Q: What is the target?

A: Fructose-6-phosphate aldolase 2, from Escherichia coli.

Q: Here is the target sequence: MVKIPVTSEGLAAIKILKKEGITTLGTAVYSAAQGLLAALAGAKYVAPYVNRVDAQGGDGIRTVQELQTLLEMHAPESMVLAASFKTPRQALDCLLAGCESITLPLDVAQQMLNTPAVESAIEKFEHDWNAAFGTTHL

And the starting 63-residue minibinder: RHDRLIIIVHDGDDPDSPNEVTIDLERVGGRMRLRARPGPETRNARFAAEAMAFAERLRALVE

Predicted complex (target, then binder):
């Protein structure tokens, strides 16, 4: 899978690689419309940068939701692979929005599994990272 | 689409880091299966070891 920033040049590269049968991930996506263009150019995965959108005064989670809807309607063969997270809350909110794939810093991922008070009080985990799977506890 | 979840963990704060581990979680026959491997451009051995250890913690919770 080849990562390509979704710029004008990136869209052209995605189209070329699609014709060559090479799987691409469109990166640095800051709007749902930009992400849709990457998918229509042939990207298999599209990565909205959630925290970076928030840092620019946008709404990163809403961008993910809008992009998922647009892909389902107009490019159903493409999937959202949300990226750019600073907190476990941002990552969880993406999963709750229905995103099926995420890219996050290792420390954020570790924080999502660490619930010291719950671990200490209960002795067993039911839902930490597994909230994303929507089921099943021990 | 609730049968598969891909989690990529990367080194540092940059989502474009070449150091990453891909964790593939799939529901197979009512059970969860976890597969994890470093990306082809991963060169930071300490990060890779820590990320693979995280993947093993996650495996213990879901399998």
């Amino acid at each position: 899978m080849v990562k390509i920033p979704v710029t004008s040049e990136g869209l052209a590269a995605i189209k070329i690689l699609k014709k060559e049968g090479i799987t691409t991930l469109g990166t640095a996506v800051y709007s749902a419309a930009q992400g849709l263009l990457a998918a229509l150019a042939g990207a298999k995965y599209v990565a909205p940068y959630v925290n970076r959108v928030d840092a620019q005064g946008g709404d990163g989670i809403r961008t993910v939701q809008e992009l998922q809807t647009l892909l389902e309607m107009h490019a159903p063969e493409s999937m959202v692979l949300a990226a750019s997270f600073k907190t476990p809350r941002q990552a969880l909110d993406c999963l709750l929005a229905g995103c099926e794939s995420i890219t996050l810093p290792l420390d954020v991922a570790q924080q999502m599994l660490n619930t010291p008070a719950v671990e200490s009080a209960i002795e067993k985990f039911e839902h930490d990272w597994n909230a994303a799977f929507g089921t099943t506890h021990l | 689409r609730h049968d598969r979840l891909i989690i990529i963990v990367h080194d540092g704060d940059d989502p474009d880091s070449p150091n990453e581990v891909t964790i593939d979680l799939e529901r197979v026959g009512g059970r969860m299966r976890l597969r994890a491997r470093p990306g082809p451009e991963t060169r930071n051995a300490r990060f890779a070891a820590e990320a693979m250890a995280f993947a093993e913690r996650l495996r213990a919770l879901v399998e």

Where does it sit?

A: All structures and outcomes here are computed predictions rather than measurements. The binder's first strand pairs, backbone to backbone, with target Glu100, Ile102, Leu104 and Leu106. Its helix covers target Leu106, Ala109 and Leu113, while a loop reaches target Tyr49 and Arg52.

Q: The first mutant changes aspartate 16 to valine, glutamate 50 to phenylalanine and arginine 57 to tyrosine. Loop residue Asp16 hydrogen-bonds to target Tyr49; in the helix, Glu50 grazes target Leu106 and Arg57 hydrogen-bonds to target Asn114. Does recognition improve?

A: No, predicted recognition worsens, so the starting design remains the current lead. The binder shifts, with Val16 against target Thr27, Phe50 against target Phe125 and Glu126, and Tyr57 against target Leu113, Ala117 and Val118. This packing may not repay the lost hydrogen bonds.

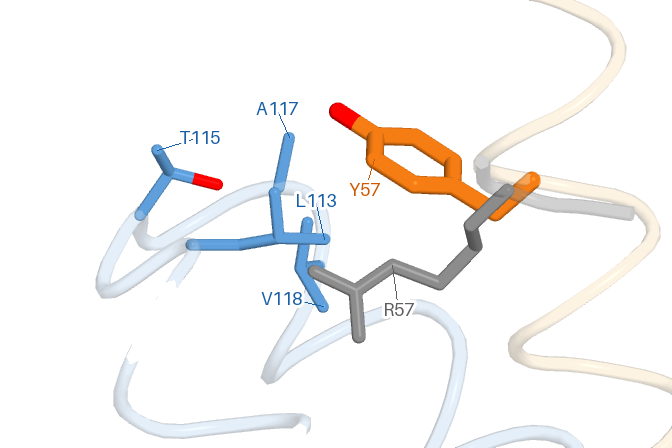
Arginine 57 to tyrosine near target Leu113, Ala117 and Val118, with the old side chain gray, the new orange and target residues blue. Dashes in these pictures mark polar contacts in a single prediction; some don't hold up in repeat predictions, and the text doesn't count them.

Q: Binder Leu61 rests on target Leu113. What's the verdict on leucine 61 to isoleucine?

A: Indifferent: no real change is predicted, and the edit is not kept. Ile61 meets the same leucine, suggesting that either hydrophobic shape serves.

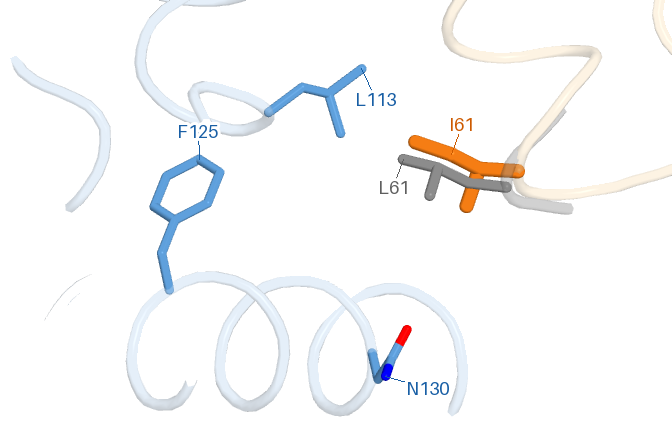
Leucine 61 to isoleucine near target Leu113, Phe125 and Asn130.

Q: In the binder's helix, Phe47 lies against target Leu106. Is phenylalanine 47 to aspartate favorable or unfavorable?

A: Unfavorable, as modelled. Asp47 finds no stable partner, the binder moves, and its Ala51 also leaves target Leu106. A short, charged side chain is probably poor cover for that greasy surface.

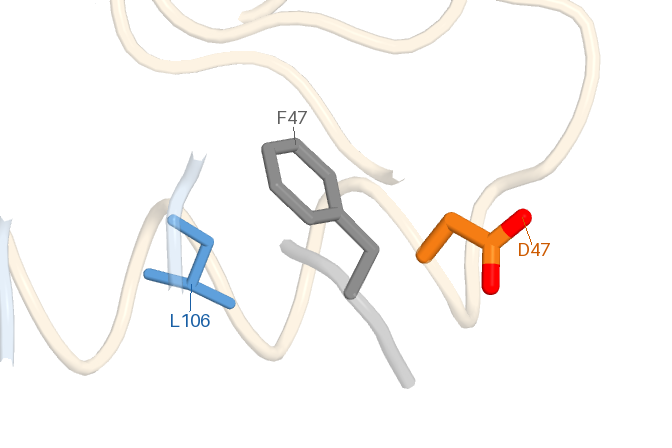
Phenylalanine 47 to aspartate near target Leu106.

Q: Does aspartate 16 to threonine, replacing the hydrogen-bond partner of target Tyr49, improve recognition?

A: Yes, predicted recognition improves, and this becomes the current lead. Thr16 only brushes target Lys3 and Tyr49. Elsewhere, binder Leu5 gains target Leu95, binder Pro15 trades target Arg52 for Ala83, and binder Ile8 adds a backbone hydrogen bond to target Thr103. Binder Asp14 loses its salt bridge to target Arg52, but binder Asp13 escapes the like charge of target Asp107. The benefit may come from the loop resettling.

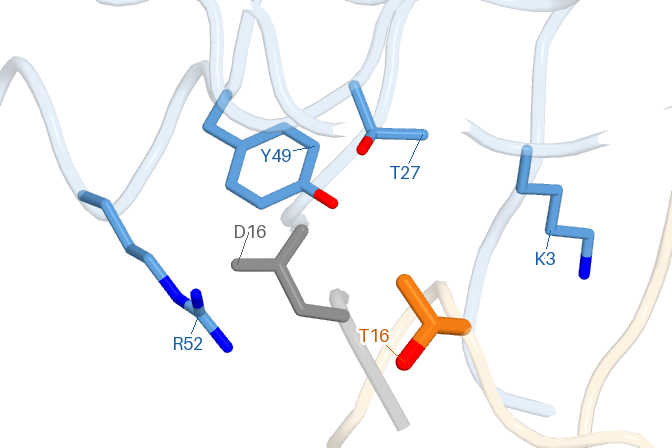
Aspartate 16 to threonine near target Lys3, Thr27, Tyr49 and Arg52.

Q: Binder Val9 and Phe47 contact target Leu106, and Gly12 skims target Pro105. What's the verdict on valine 9 to tryptophan, glycine 12 to isoleucine and phenylalanine 47 to arginine?

A: Unfavorable: much weaker predicted binding. The binder cannot be placed reliably, so its contacts are unknown. Added bulk and the loss of Phe47's ring are plausible causes.

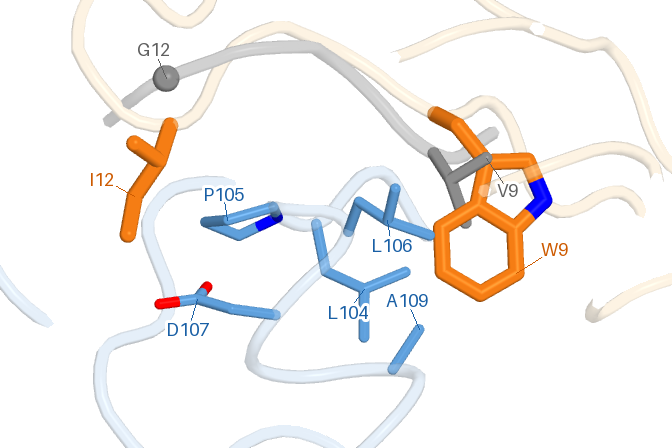
Valine 9 to tryptophan and glycine 12 to isoleucine, overlaid on the earlier pose near target Leu104, Pro105 and Leu106.

Q: Take arginine 46 to lysine, glutamate 50 to glutamine and glutamate 56 to proline. Of these helix residues, only Glu50 reaches the target, grazing its Leu106. Favorable or unfavorable?

A: Strongly unfavorable in the prediction. Gln50 settles on target Leu106 while the other two stay clear, and binder Phe54 loses target Gln110. Proline lacks the backbone hydrogen a helix needs and may distort it, though its effect is not isolated.

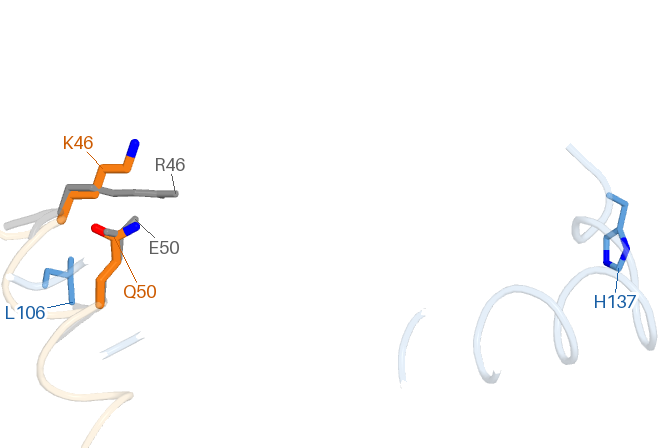
Glutamate 50 to glutamine and arginine 46 to lysine near target Leu106 and His137.

Q: Binder His2 brushes target Glu100, His10 lies against target Leu104 and Pro105, and Ala49 has no lasting contact. Do histidine 2 to tyrosine, histidine 10 to tryptophan and alanine 49 to isoleucine improve recognition?

A: No, predicted recognition worsens greatly. Tyr2 and Ile49 add no contacts. Trp10 keeps the backbone pairing but leans on target Thr103 instead, and the binder shifts. The larger ring may fit this end of the strand poorly.

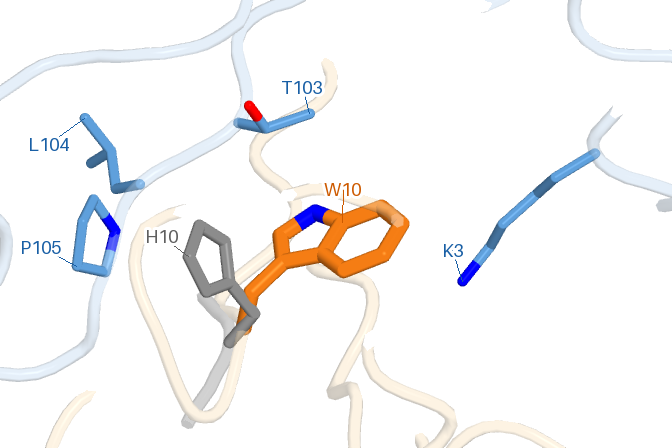
Histidine 10 to tryptophan near target Lys3, Thr103, Leu104 and Pro105.

Q: Asp11, in the binder's loop, has no regular target partner. What's the verdict on aspartate 11 to proline?

A: Indifferent: predicted binding holds level, and the current lead stays. Pro11 has no partner either, and although contacts change elsewhere, the loop seems to tolerate its rigidity.

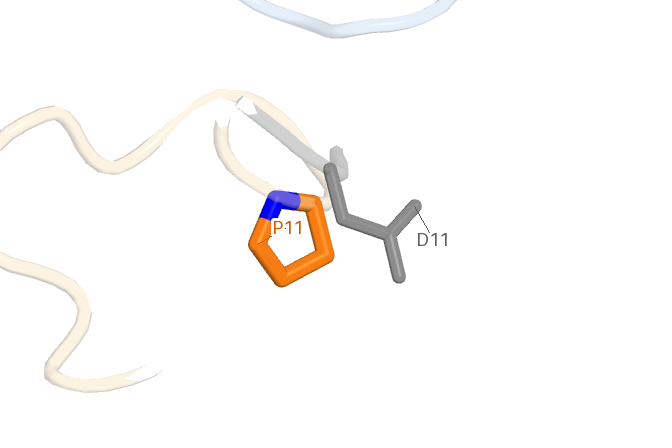
Aspartate 11 to proline, with no target residue close enough to draw.

Q: Consider arginine 46 to lysine, phenylalanine 47 to glutamate and alanine 49 to isoleucine. Only Phe47 engages the target, at its Leu106. Favorable or unfavorable?

A: Very unfavorable, as computed. None of the new residues holds a contact, and the binder moves. This echoes aspartate at 47, suggesting again that a carboxylate cannot replace the ring, though the other edits may contribute.

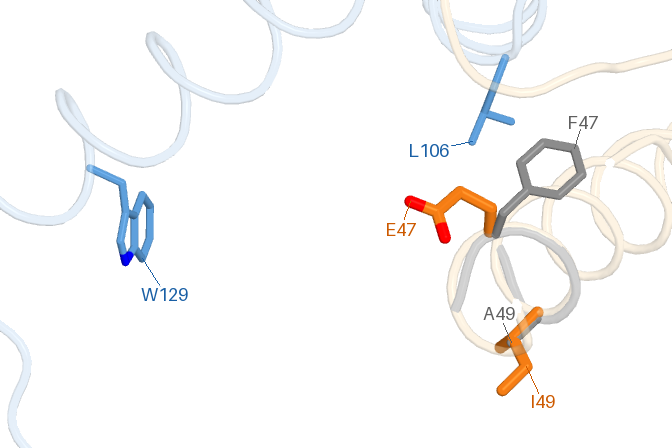
Phenylalanine 47 to glutamate and alanine 49 to isoleucine near target Leu106 and Trp129.

Q: Binder Val9 sits against target Leu106. Does valine 9 to tryptophan alone improve recognition?

A: No, modelled recognition worsens. Trp9 reaches target Leu104, Leu106 and Ala109, but binder Pro15 loses target Ala83 and binder Asp13 again approaches target Asp107. The bulky ring may gain its contacts by disturbing the loop.

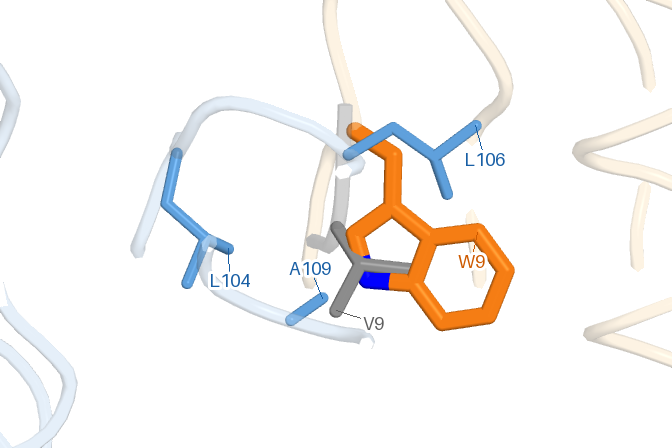
Valine 9 to tryptophan near target Leu104, Leu106 and Ala109.

Q: With Thr16 in place, binder Leu61 still rests on target Leu113. What's the verdict on leucine 61 to isoleucine now?

A: Indifferent again in the prediction, and not kept. Ile61 only skims target Leu113, Ile122 and Glu126, so snug packing here may matter little.

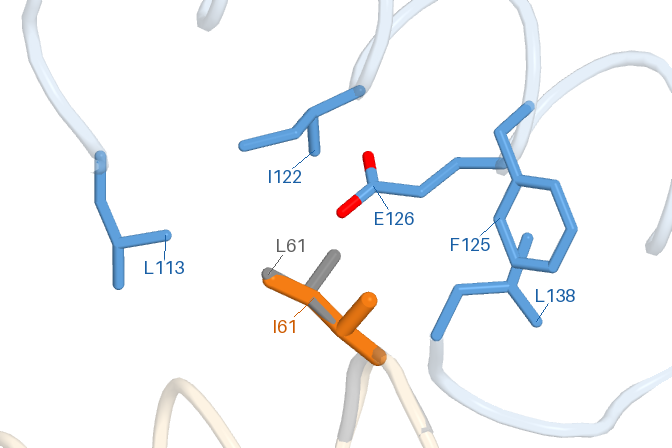
Leucine 61 to isoleucine near target Leu113, Ile122 and Glu126.

Q: Binder Asp14 and Ala53 lack stable contacts, and Glu50 grazes target Leu106. Are aspartate 14 to phenylalanine, glutamate 50 to serine and alanine 53 to glutamate favorable or unfavorable together?

A: Unfavorable, by prediction. Ser50 makes only faint contact and Glu53 nothing steady. Phe14 nestles against target Lys3, Leu25, Ala83 and Thr103, while binder Pro15 moves from target Tyr49 and Ala83 to Lys3 and Thr27. Displacing that proline may cost more than the ring gains.

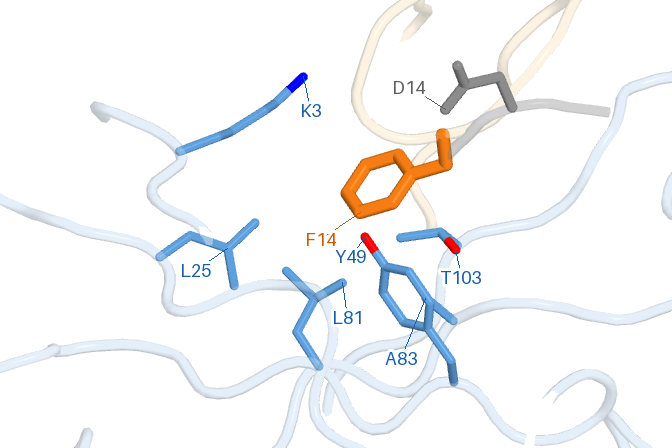
Aspartate 14 to phenylalanine near target Lys3, Leu25, Ala83 and Thr103.

Q: Binder Leu5 contacts target Leu95 and Glu100, Arg46 is unengaged, and Glu50 brushes target Leu106. Do leucine 5 to phenylalanine, arginine 46 to tyrosine and glutamate 50 to arginine improve recognition?

A: No; predicted recognition is essentially unaffected, and the current lead stays. Phe5 adds target Ser101 and Ile102, Tyr46 stays free, and Arg50 lies on target Leu106 and hydrogen-bonds to target Gln110. Losses may offset these gains, including binder Ile6's backbone pairing with target Glu100.

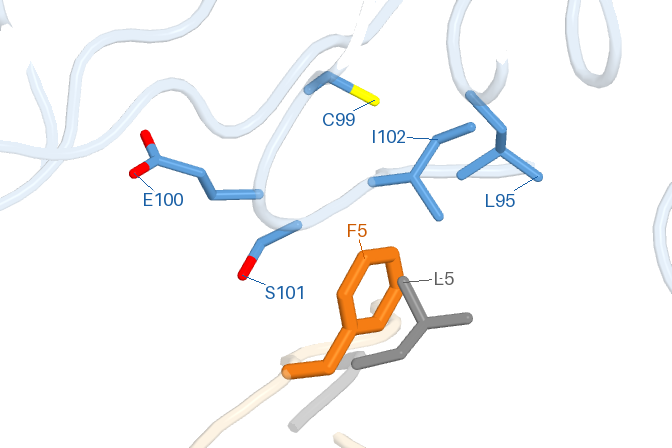
Leucine 5 to phenylalanine near target Leu95, Glu100, Ser101 and Ile102.

Q: Binder Glu20 forms a salt bridge with target Lys3, with Leu5 and Arg46 as before. What's the verdict on leucine 5 to alanine, glutamate 20 to alanine and arginine 46 to lysine?

A: Unfavorable: far weaker binding is expected. Ala5 loses target Leu95, Ala20 and Lys46 have no partners, and the binder shifts. Removing both hydrophobic packing and a charge pair probably loosens the strands' hold.

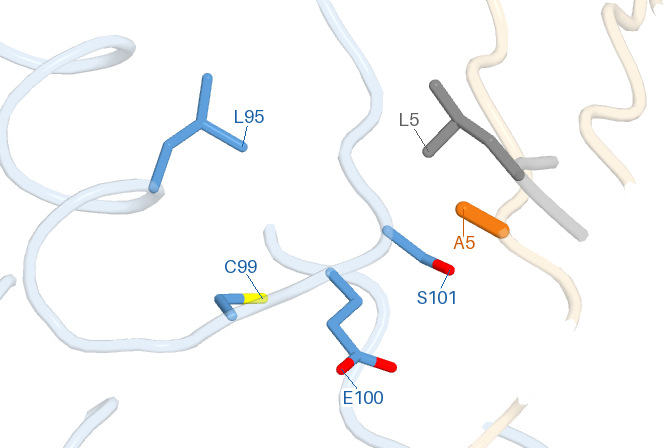
Leucine 5 to alanine near target Leu95, Cys99, Glu100 and Ser101.

Q: Binder Thr16 skims target Lys3 and Tyr49, Ala49 is free, and Ala51 sits on target Leu106. Are threonine 16 to isoleucine, alanine 49 to leucine and alanine 51 to leucine favorable or unfavorable?

A: Strongly unfavorable, as modelled. Ile16 meets target Lys3 and Thr27, and Leu49 stays free. Leu51 only grazes target Leu106, and binder Leu61 leaves target Leu113. Extra bulk at 51 may prop the helix away.

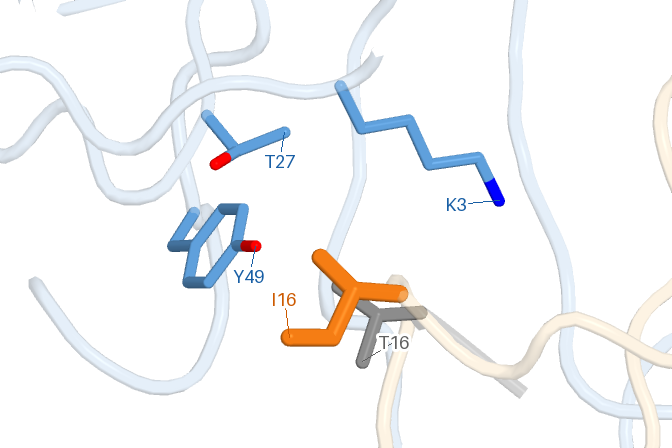
Threonine 16 to isoleucine near target Lys3, Thr27 and Tyr49.

Q: Binder Ser17 brushes target Lys3, Ala51 contacts target Leu106, and Ala53 is unengaged. Do serine 17 to valine, alanine 51 to valine and alanine 53 to leucine improve recognition?

A: No, predicted recognition worsens sharply. Val17 and Leu53 gain no contacts, Val51 hardly meets target Leu106, and the binder moves. Crowding at 51 is again plausible, though neither mutant isolates it.

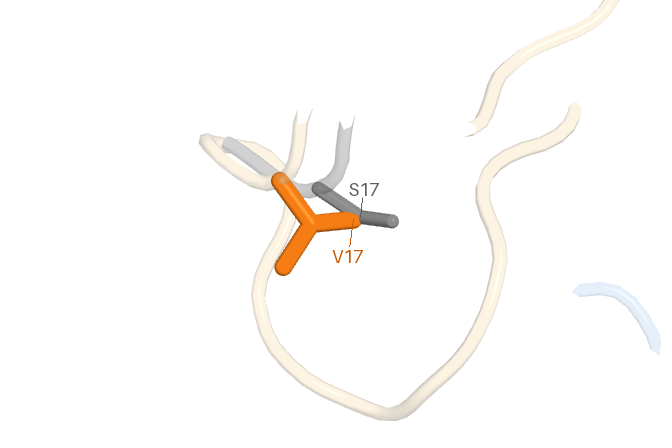
Serine 17 to valine, with no target residue close enough to draw.

Q: Binder Arg1 has no stable contact, Ser17 skims target Lys3, and Glu50 grazes target Leu106. What's the verdict on arginine 1 to serine, serine 17 to aspartate and glutamate 50 to aspartate?

A: Favorable: stronger predicted binding, making this the current lead. Ser1 brushes target Glu100, while Asp17 and Asp50 keep the same faint contacts. Asp17 might attract the positive charge of target Lys3, but the contacts do not explain the gain.

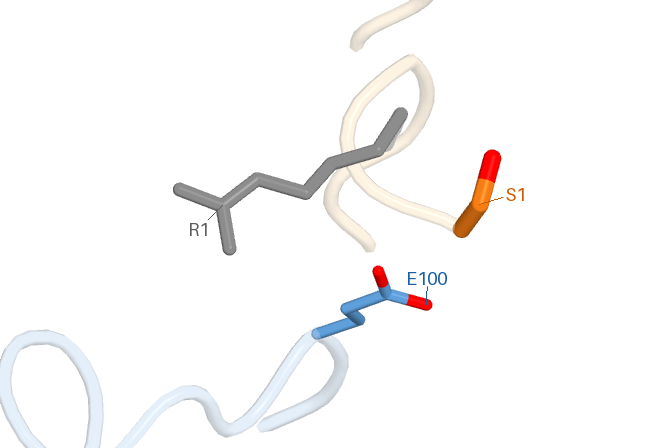
Arginine 1 to serine near target Glu100.

Q: Binder Val9 now lightly touches target Leu104, Leu106 and Ala109. Is valine 9 to leucine favorable or unfavorable?

A: Neither; it looks neutral in the prediction and is not kept. Leu9 makes the same light contacts, although binder Pro15 loses target Ala83 and Ser84. There seems to be room for leucine, if not tryptophan.

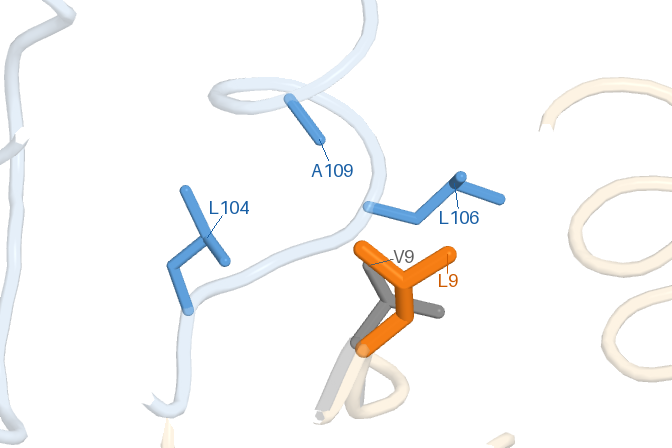
Valine 9 to leucine near target Leu104, Leu106 and Ala109.

Q: Which design comes out best?

A: The one carrying arginine 1 to serine, aspartate 16 to threonine, serine 17 to aspartate and glutamate 50 to aspartate. It is predicted to be far better than the start, with a confidently modelled interface in which Thr16 rests on target Thr27.

Its sequence is: SHDRLIIIVHDGDDPTDPNEVTIDLERVGGRMRLRARPGPETRNARFAADAMAFAERLRALVE

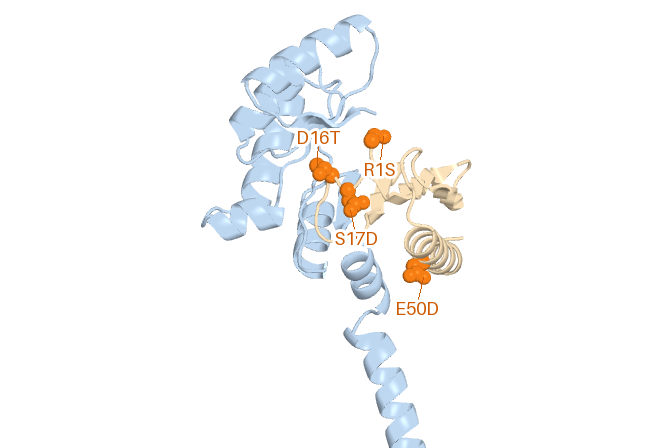
The final complex, with the target pale blue, the binder pale orange and side chains that differ from the start as orange spheres.

Q: What does this target want from a binder?

A: The predictions favor a strand whose Ile6, Ile8 and His10 pair with the target backbone from Glu100 to Leu106, supported by a sizeable hydrophobic residue at binder position 5 and an acid at 20 facing target Lys3. In the binder's helix, they favor Phe47 and probably a small Ala51 over target Leu106, Phe54 spanning target Leu106 to Leu113, Arg57 reaching target Asn114, and leucine or isoleucine at 61. In its loop, they favor threonine over aspartate at 16, beside Pro15 on target Tyr49.

They argue most directly against aspartate at binder position 47 and tryptophan at 9. Combined edits also caution against proline within the helix and extra bulk at 10, 14 or 51. Additional hydrophobic contacts appear to help little when they displace existing ones.